Student: What is the target, and where does the binder sit?

Tutor: It is a DUF2087 domain-containing protein from Actinomycetota, possibly just one domain. The site spans its N-terminal helix, a second helical stretch and a glycine-rich loop near the C-terminus.

Student: Here is the target: MGTDDLRRAAEAQREVVRQRYFDQDGRLHTMPRKQSRKLAVLDLIAGRFIPGVHYLEVEVNRELIGLYDDYVSLRRALIDFGFMDRADGRYWRSGGTVEV

And the starting 90-residue minibinder: SPYTFNVFHFINLVLEFKDAIDAGKSDAERLKKFNRAVTWYLQNSGKFPKNREEMLAKAEEALKLANKDIKKANQLLVEIAIILYKNLQQ

This is the structural model for those sequences.
């Protein structure tokens, strides 16, 4: 088993999450209540941001407003659950899911 | 399940790092942060009795290599991802 197999498995899982929680326009129709499902949704959304790139808040908002009406709550969840960091008006992909 | 999500998140991250390394845009400090999170998870989770020592040994070696040979460091983390994925399939 190599990286090609892992890539296929990861894409299949992303498609499961996409079909379950997003509509055909790519908008999040339901934020799951269950934390594991919520984290899966946030992981998919975080993938829209390129690691190593620092974004202005307006740039982050622009990506998120097309996904969910309450984009401010979504942006905060990306920070709170460790998918992104922020400082001095800038946002970027975090170093890992768990910083414990 | 929370275990399923953690495995796929881990898989997503090792593949992101692989792509960045292949493109010459690697970030050793970010990889080490990820590596430490994986190590903590393996040490503190009650859910990985199978192959736990093997995975921890790989994570320890990967951490040592991150600044010296980041491609090999990530390859060791990919091997951990493969073990976790196989365990998920059982």
């Amino acid at each position: 088993m190599g990286t090609d197999d892992l890539r296929r498995a990861a894409e299949a899982q992303r498609e499961v999450v996409r079909q379950r929680y997003f509509d055909q326009d790519g908008r999040l129709h339901t934020m799951p209540r269950k934390q594991s499902r919520k984290l899966a949704v946030l992981d998919l959304i975080a993938g829209r941001f390129i690691p190593g790139v620092h974004y202005l808040e307006v740039e982050v908002n622009r990506e998120l407003i097309g996904l969910y009406d309450d984009y401010v709550s979504l942006r905060r969840a990306l920070i709170d659950f460790g998918f992104m960091d922020r400082a001095d008006g800038r946002y970027w992909r975090s170093g890992g899911t768990v910083e414990v | 399940s929370p275990y399923t999500f953690n495995v796929f998140h881990f898989i997503n991250l090792v593949l992101e790092f692989k792509d960045a390394i292949d493109a010459g845009k690697s970030d050793a400090e970010r990889l080490k942060k990820f590596n430490r999170a994986v190590t903590w998870y393996l040490q503190n989770s009650g859910k990985f009795p199978k192959n736990r020592e093997e995975m921890l040994a790989k994570a320890e070696e990967a951490l040592k290599l991150a600044n010296k040979d980041i491609k090999k460091a990530n390859q060791l983390l990919v091997e951990i991802a493969i073990i976790l994925y196989k365990n998920l399939q059982q």

Tutor: All structures and binding changes here are computed by a model, not measured.

Student: What does Phe5→Tyr do in the binder's first helix?

Tutor: It brings a large predicted gain and becomes the parent sequence. Phe5 rests on target Ala40. As the pose shifts, Tyr5 also reaches target Ser36 and Arg37 and hydrogen-bonds to target Arg20. Its hydroxyl plausibly suits these polar surroundings.

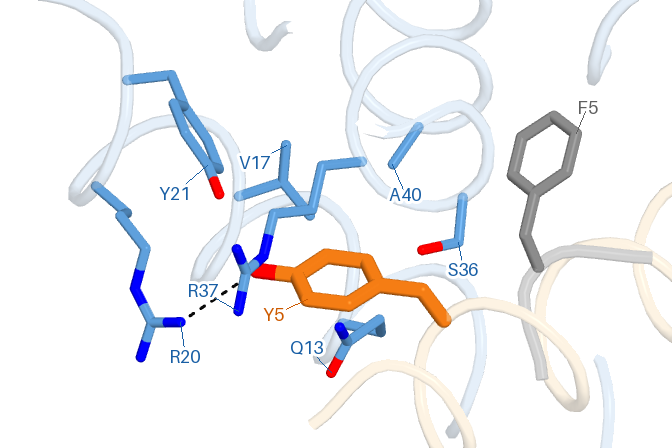
Phe5→Tyr, with the old side chain gray, the new orange, and target residues including Arg20, Ser36, Arg37 and Ala40 blue. Here and below, any dashes link polar atoms that lie close in one sampled model; the text goes by what most predictions agree on, which may be fewer bonds.

Student: And Tyr5→Phe + Ile11→Met?

Tutor: The modelled interface deteriorates sharply. Met11 keeps isoleucine's contact with target Leu6 and adds target Ala10, but the binder shifts and Phe5 has no steady partner. The reversal is the likelier cause, given the previous design.

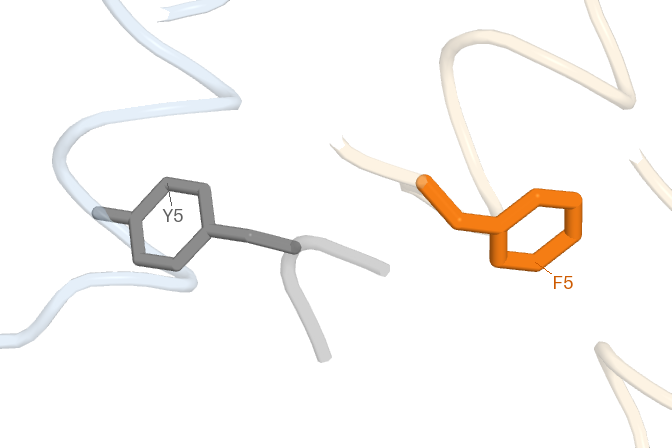
Tyr5→Phe, with the old binder laid onto the new pose.

Student: What about Pro2→Gln + Asn12→Gln?

Tutor: That is a predicted loss. Gln2, in the opening loop, lies more firmly against target Ser36. Asn12 hydrogen-bonds to target Asp43 and Thr97, while the longer Gln12 keeps only the aspartate, which may contribute.

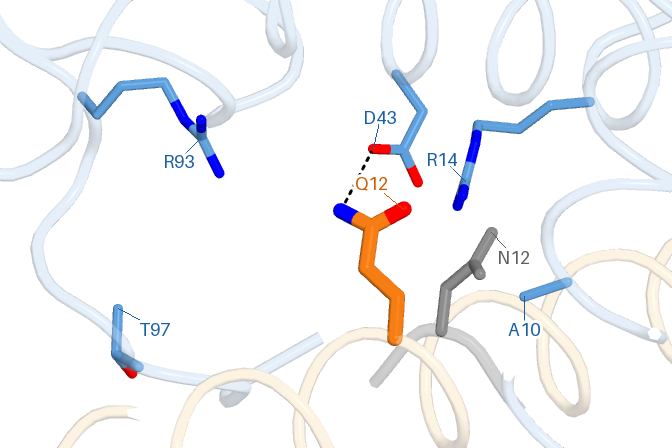
Asn12→Gln beside target Arg14, Asp43 and Thr97.

Student: How does Leu15→Phe + Lys86→Arg fare?

Tutor: It is far less likely to bind, by the model. In the parent sequence, Leu15 meets target Arg7, and Lys86 in helix 4 meets target Met1. The variant cannot be placed reliably, so crowding by the larger side chains is only a guess.

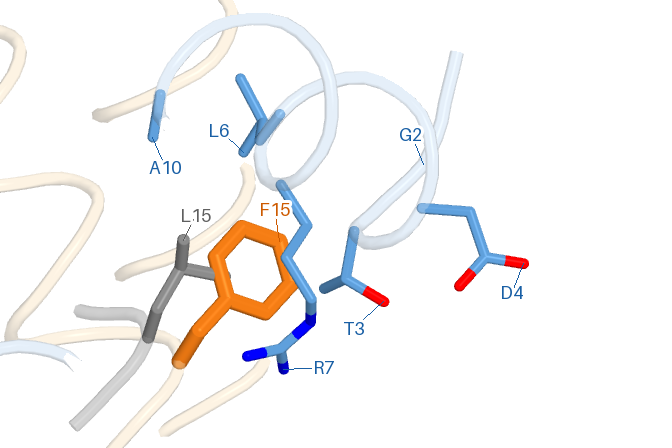
Leu15→Phe on the parent's pose, near target Thr3, Leu6 and Arg7.

Student: And His9→Leu + Tyr85→Val?

Tutor: A large predicted loss follows. Leu9 keeps histidine's contact with target Leu39 and adds target Ser36. In helix 4, Tyr85 covers target Met1, Leu6 and Ala9, whereas little Val85 only grazes that leucine. Losing this hydrophobic cover may be the cost, though neither mutation is isolated.

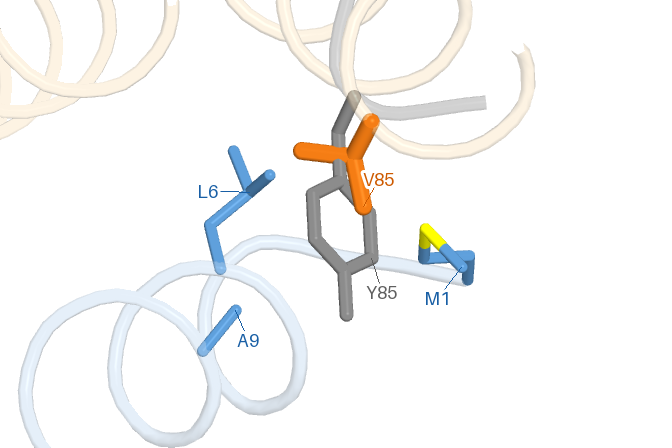
Tyr85→Val beside target Met1, Leu6 and Ala9.

Student: What does Lys33→Thr do in helix 2?

Tutor: Predicted binding is about unchanged, and the parent sequence stays. Lys33 hydrogen-bonds to the backbone of target Ser94 and Thr33 makes no lasting contact, so that bond seems dispensable.

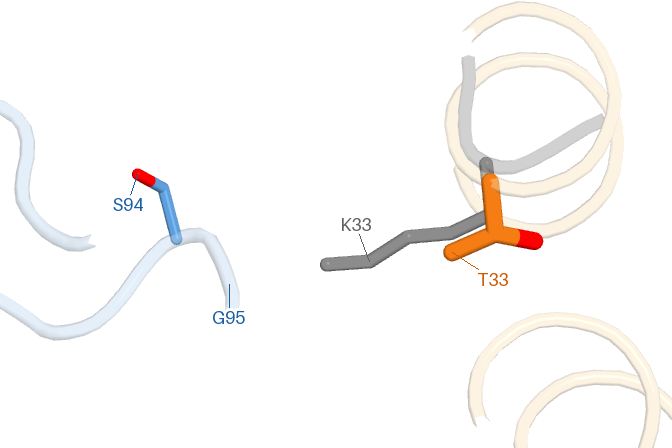
Lys33→Thr near target Ser94 and Gly95.

Student: And Glu16→Thr + Lys33→Arg?

Tutor: The modelled interface deteriorates greatly, despite a new salt bridge from Arg33 to target Asp85. Glu16, in helix 1, lies against target Gly95 and Gly96 and hydrogen-bonds to the latter's backbone. The shorter Thr16 merely brushes target Arg93.

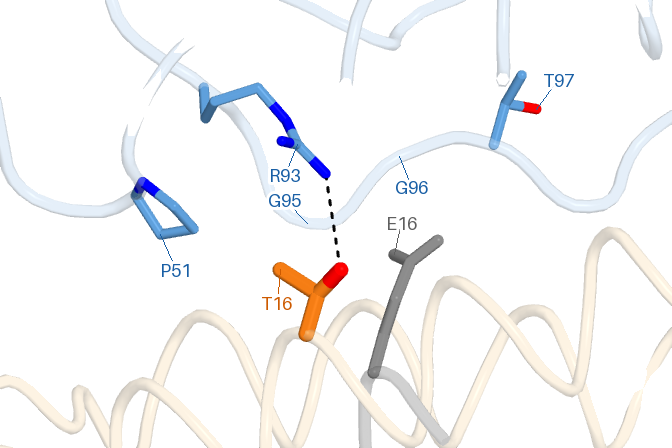
Glu16→Thr near target Arg93, Gly95 and Gly96.

Student: What about Glu16→Ile alone?

Tutor: The predicted loss is large. Ile16 still touches target Gly96, but its side chain cannot hydrogen-bond, and the binder's Lys33 and Arg36 lose their bonds to the target backbone. This loop apparently suits glutamate, even with target Asp43's like charge nearby.

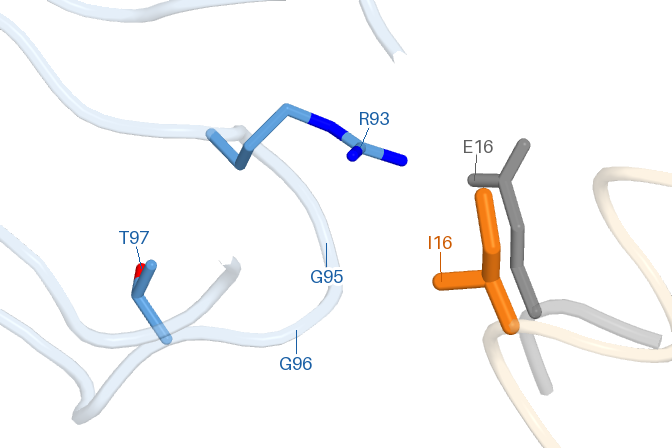
Glu16→Ile near target Gly95, Gly96 and Thr97.

Student: How about Asn6→Glu + Ala28→Lys?

Tutor: The modelled interface improves, and both mutations enter the parent sequence. Asn6 skims target Ser36, while the longer Glu6 hydrogen-bonds to it and reaches target Leu39. Tyr5 gains a hydrogen bond to target Tyr21, and His9 one to target Asp43, though Glu16 leaves target Gly96. Position 28, in helix 2, has no steady contact either way, so Glu6 is a plausible but unproven cause.

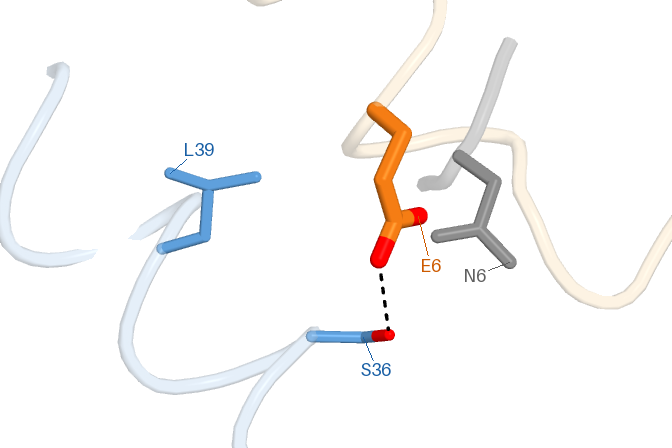
Asn6→Glu beside target Ser36 and Leu39.

Student: And Glu6→Gln + Ala81→Leu?

Tutor: By the model, this design is much less likely to bind. Leu81 in helix 4 meets target Leu6 more fully than alanine does. Neutral Gln6 still touches target Ser36 but loses the hydrogen bond and the contact with target Leu39, hinting that the carboxylate matters.

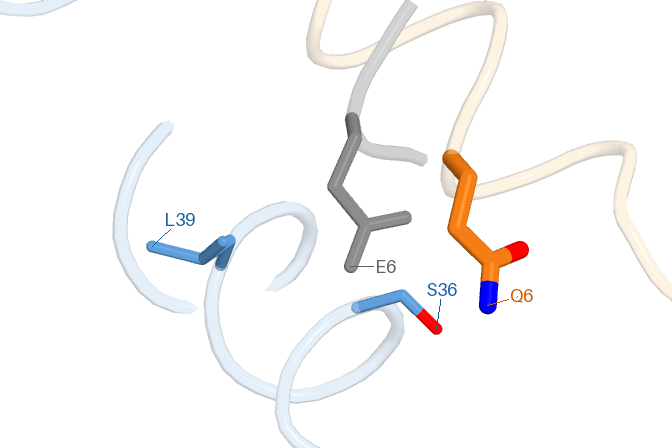
Glu6→Gln beside target Ser36 and Leu39.

Student: What happens with Lys18→Phe + Glu29→Arg?

Tutor: There is a large predicted loss. In the parent sequence, Lys18 leans on target Thr3, and Glu29 in helix 2 has no stable partner. No dependable pose emerges for the variant, so contacts cannot explain it.

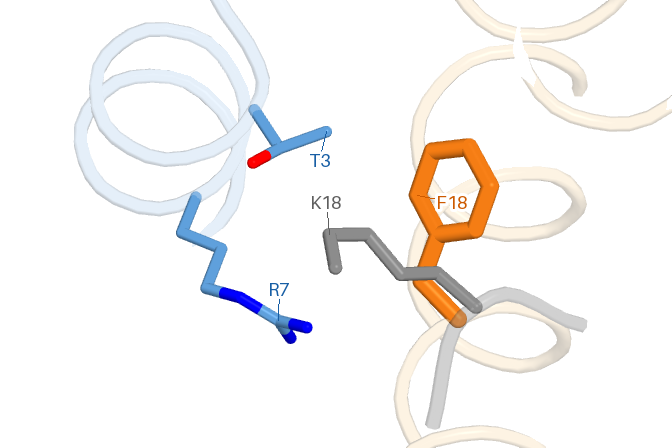
Lys18→Phe on the parent's pose, near target Thr3 and Arg7.

Student: And Ser1→Gly + Tyr5→Leu?

Tutor: The prediction is roughly level, so neither is kept. Position 1 has no steady contact before or after. Leu5 holds target Ser36 and Arg37 but gives up target Val17 and Ala40, along with hydrogen bonds to target Arg20 and Tyr21. Those bonds therefore seem inessential, and the contacts don't explain why leucine is tolerated better than phenylalanine.

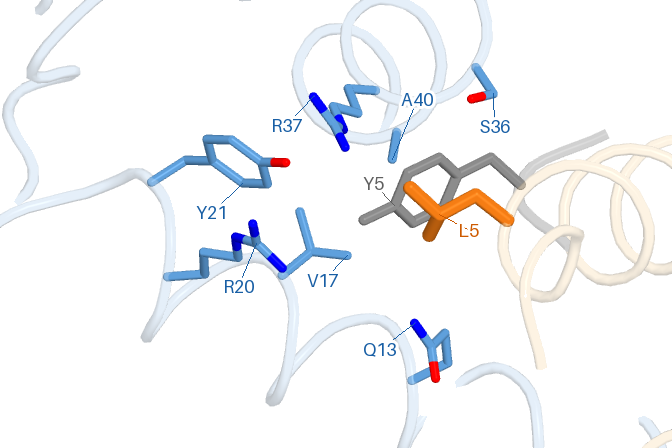
Tyr5→Leu among target Arg20, Tyr21, Ser36 and Arg37.

Student: What does Leu15→Tyr do?

Tutor: It makes the modelled interface deteriorate badly. Tyr15 keeps leucine's contacts with target Leu6 and Arg7 and adds a hydrogen bond to target Thr3's backbone. However, the pose shifts, taking Tyr5 away from target Val17, Tyr21 and Arg37. The ring may be too bulky for the original seating.

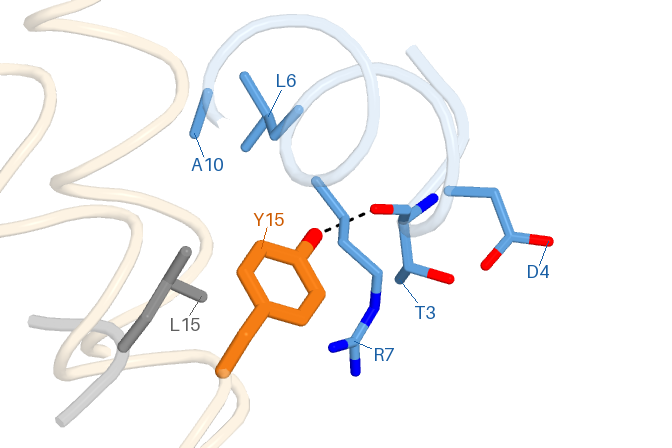
Leu15→Tyr beside target Thr3, Leu6 and Arg7.

Student: And Glu6→His + Leu15→Gly?

Tutor: The model finds it less likely to bind. His6 lets go of target Ser36 and Leu39, and Gly15 of target Leu6 and Arg7. Glycine has no side chain to pack and may also loosen the helix.

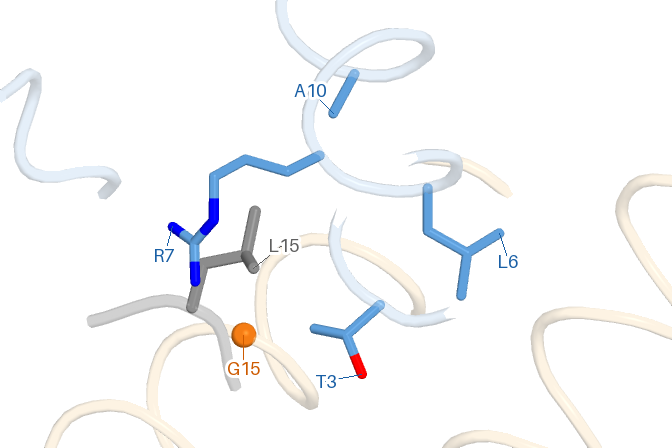
Leu15→Gly beside target Leu6 and Arg7.

Student: How does Glu16→Gln + Lys86→Leu turn out?

Tutor: It gives a large predicted loss. Leu86 sits more snugly on target Met1 than lysine does. But Glu16 forms a salt bridge with target Arg93 in this parent sequence, and uncharged Gln16 only grazes target Gly96 in a shifted pose. The missing charge may be responsible.

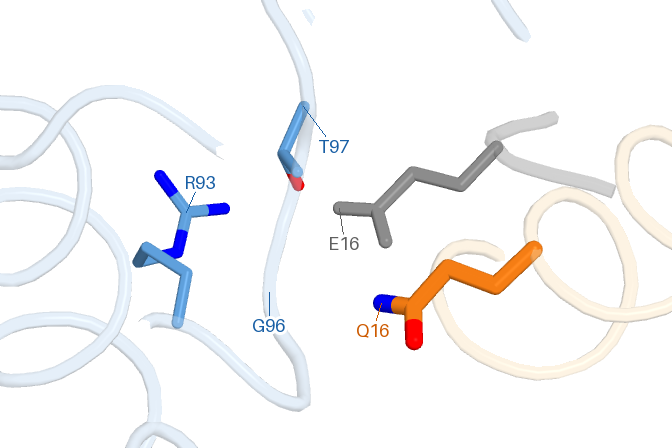
Glu16→Gln near target Arg93, Gly96 and Thr97.

Student: And Glu6→Asp + Ile82→Thr?

Tutor: Predicted binding holds about steady, and the parent sequence stays. Asp6 keeps the charge but scarcely reaches target Ser36. In helix 4, Thr82 retains isoleucine's contact with target Met1 and loses target Leu6. Charge at position 6 may count for more than its hydrogen bond.

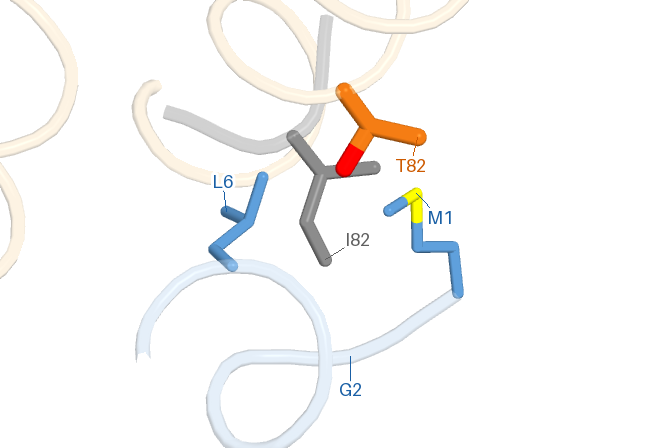
Ile82→Thr beside target Met1 and Leu6.

Student: What about Pro2→Asp + Asn74→Leu?

Tutor: This design is more likely to bind, by the model, and becomes the parent sequence. Pro2 only brushes target Ser36, Asp2 has no steady contact, and neither residue at position 74 in helix 4 has one. Glu16 regains its bond to target Gly96 while other bonds disappear, so the contacts offer no clear explanation.

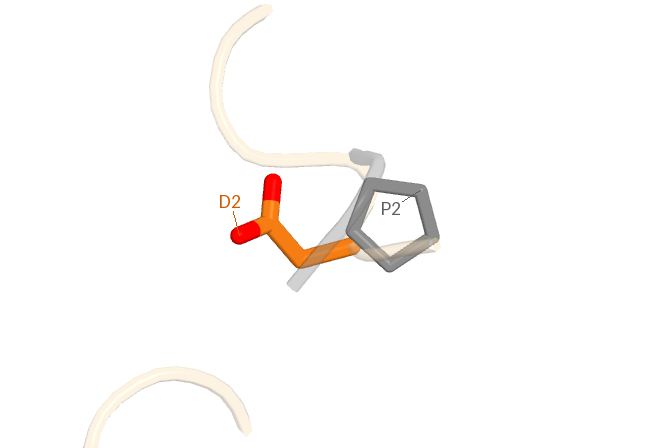
Pro2→Asp, with the old binder laid onto the new pose.

Student: And Tyr5→Phe + Glu6→Asn?

Tutor: The modelled interface deteriorates steeply. Phe5 loses tyrosine's contacts with target Val17 and Tyr21, and Asn6 loses the hydrogen bond to target Ser36. New salt bridges from Asp2 to target Lys34 and Arg37 apparently cannot compensate.

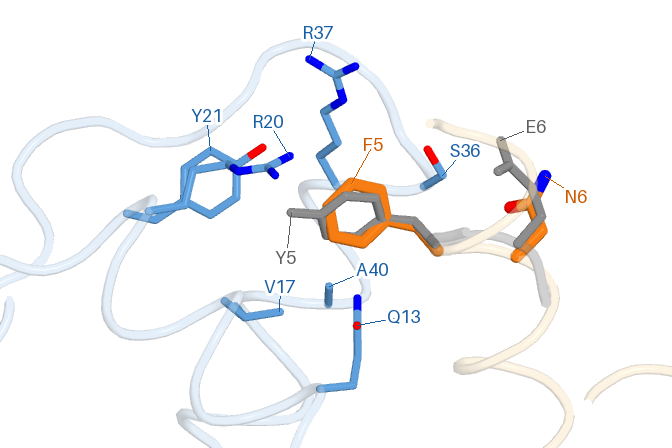
Tyr5→Phe + Glu6→Asn among target Val17, Tyr21, Ser36 and Arg37.

Student: Which design is best overall?

Tutor: The one carrying Pro2→Asp + Phe5→Tyr + Asn6→Glu + Ala28→Lys + Asn74→Leu, a large predicted gain over the start with a confidently modelled interface: SDYTYEVFHFINLVLEFKDAIDAGKSDKERLKKFNRAVTWYLQNSGKFPKNREEMLAKAEEALKLANKDIKKALQLLVEIAIILYKNLQQ

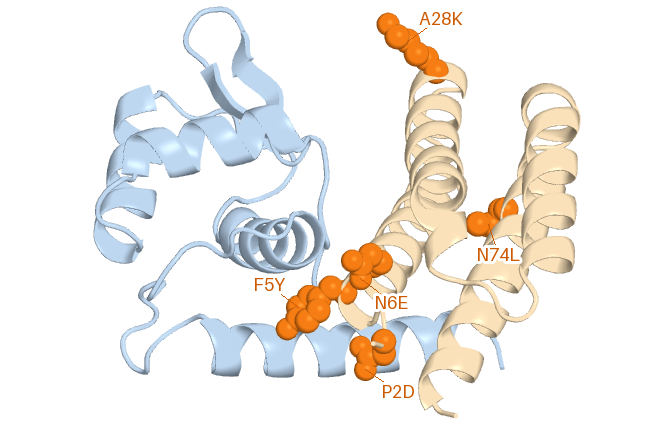
The final complex, with the target pale blue, the binder pale orange and side chains that differ from the start as orange spheres.

Student: So what does this target want from a binder?

Tutor: The predictions favor an interface carried by helix 1. At position 5 they favor tyrosine, lying against target Val17, Tyr21, Ser36, Arg37 and Ala40, though leucine appears tolerable. They favor leucine at 15 against target Arg7, and glutamate at 16 by the glycine-rich loop. An acidic residue at 6, near target Ser36, also looks preferable, although that evidence comes from paired mutations.

The target's N-terminal end is covered by the binder's hydrophobic Phe8, Ile11, Ile82 and Tyr85, and Asp19 forms a salt bridge with target Arg7. The predictions argue against phenylalanine at 5, aromatic rings or glycine at 15, uncharged replacements at 16 and, more tentatively, a small residue at 85. An extra hydrogen bond or salt bridge is not expected to help if it comes at the expense of these anchors.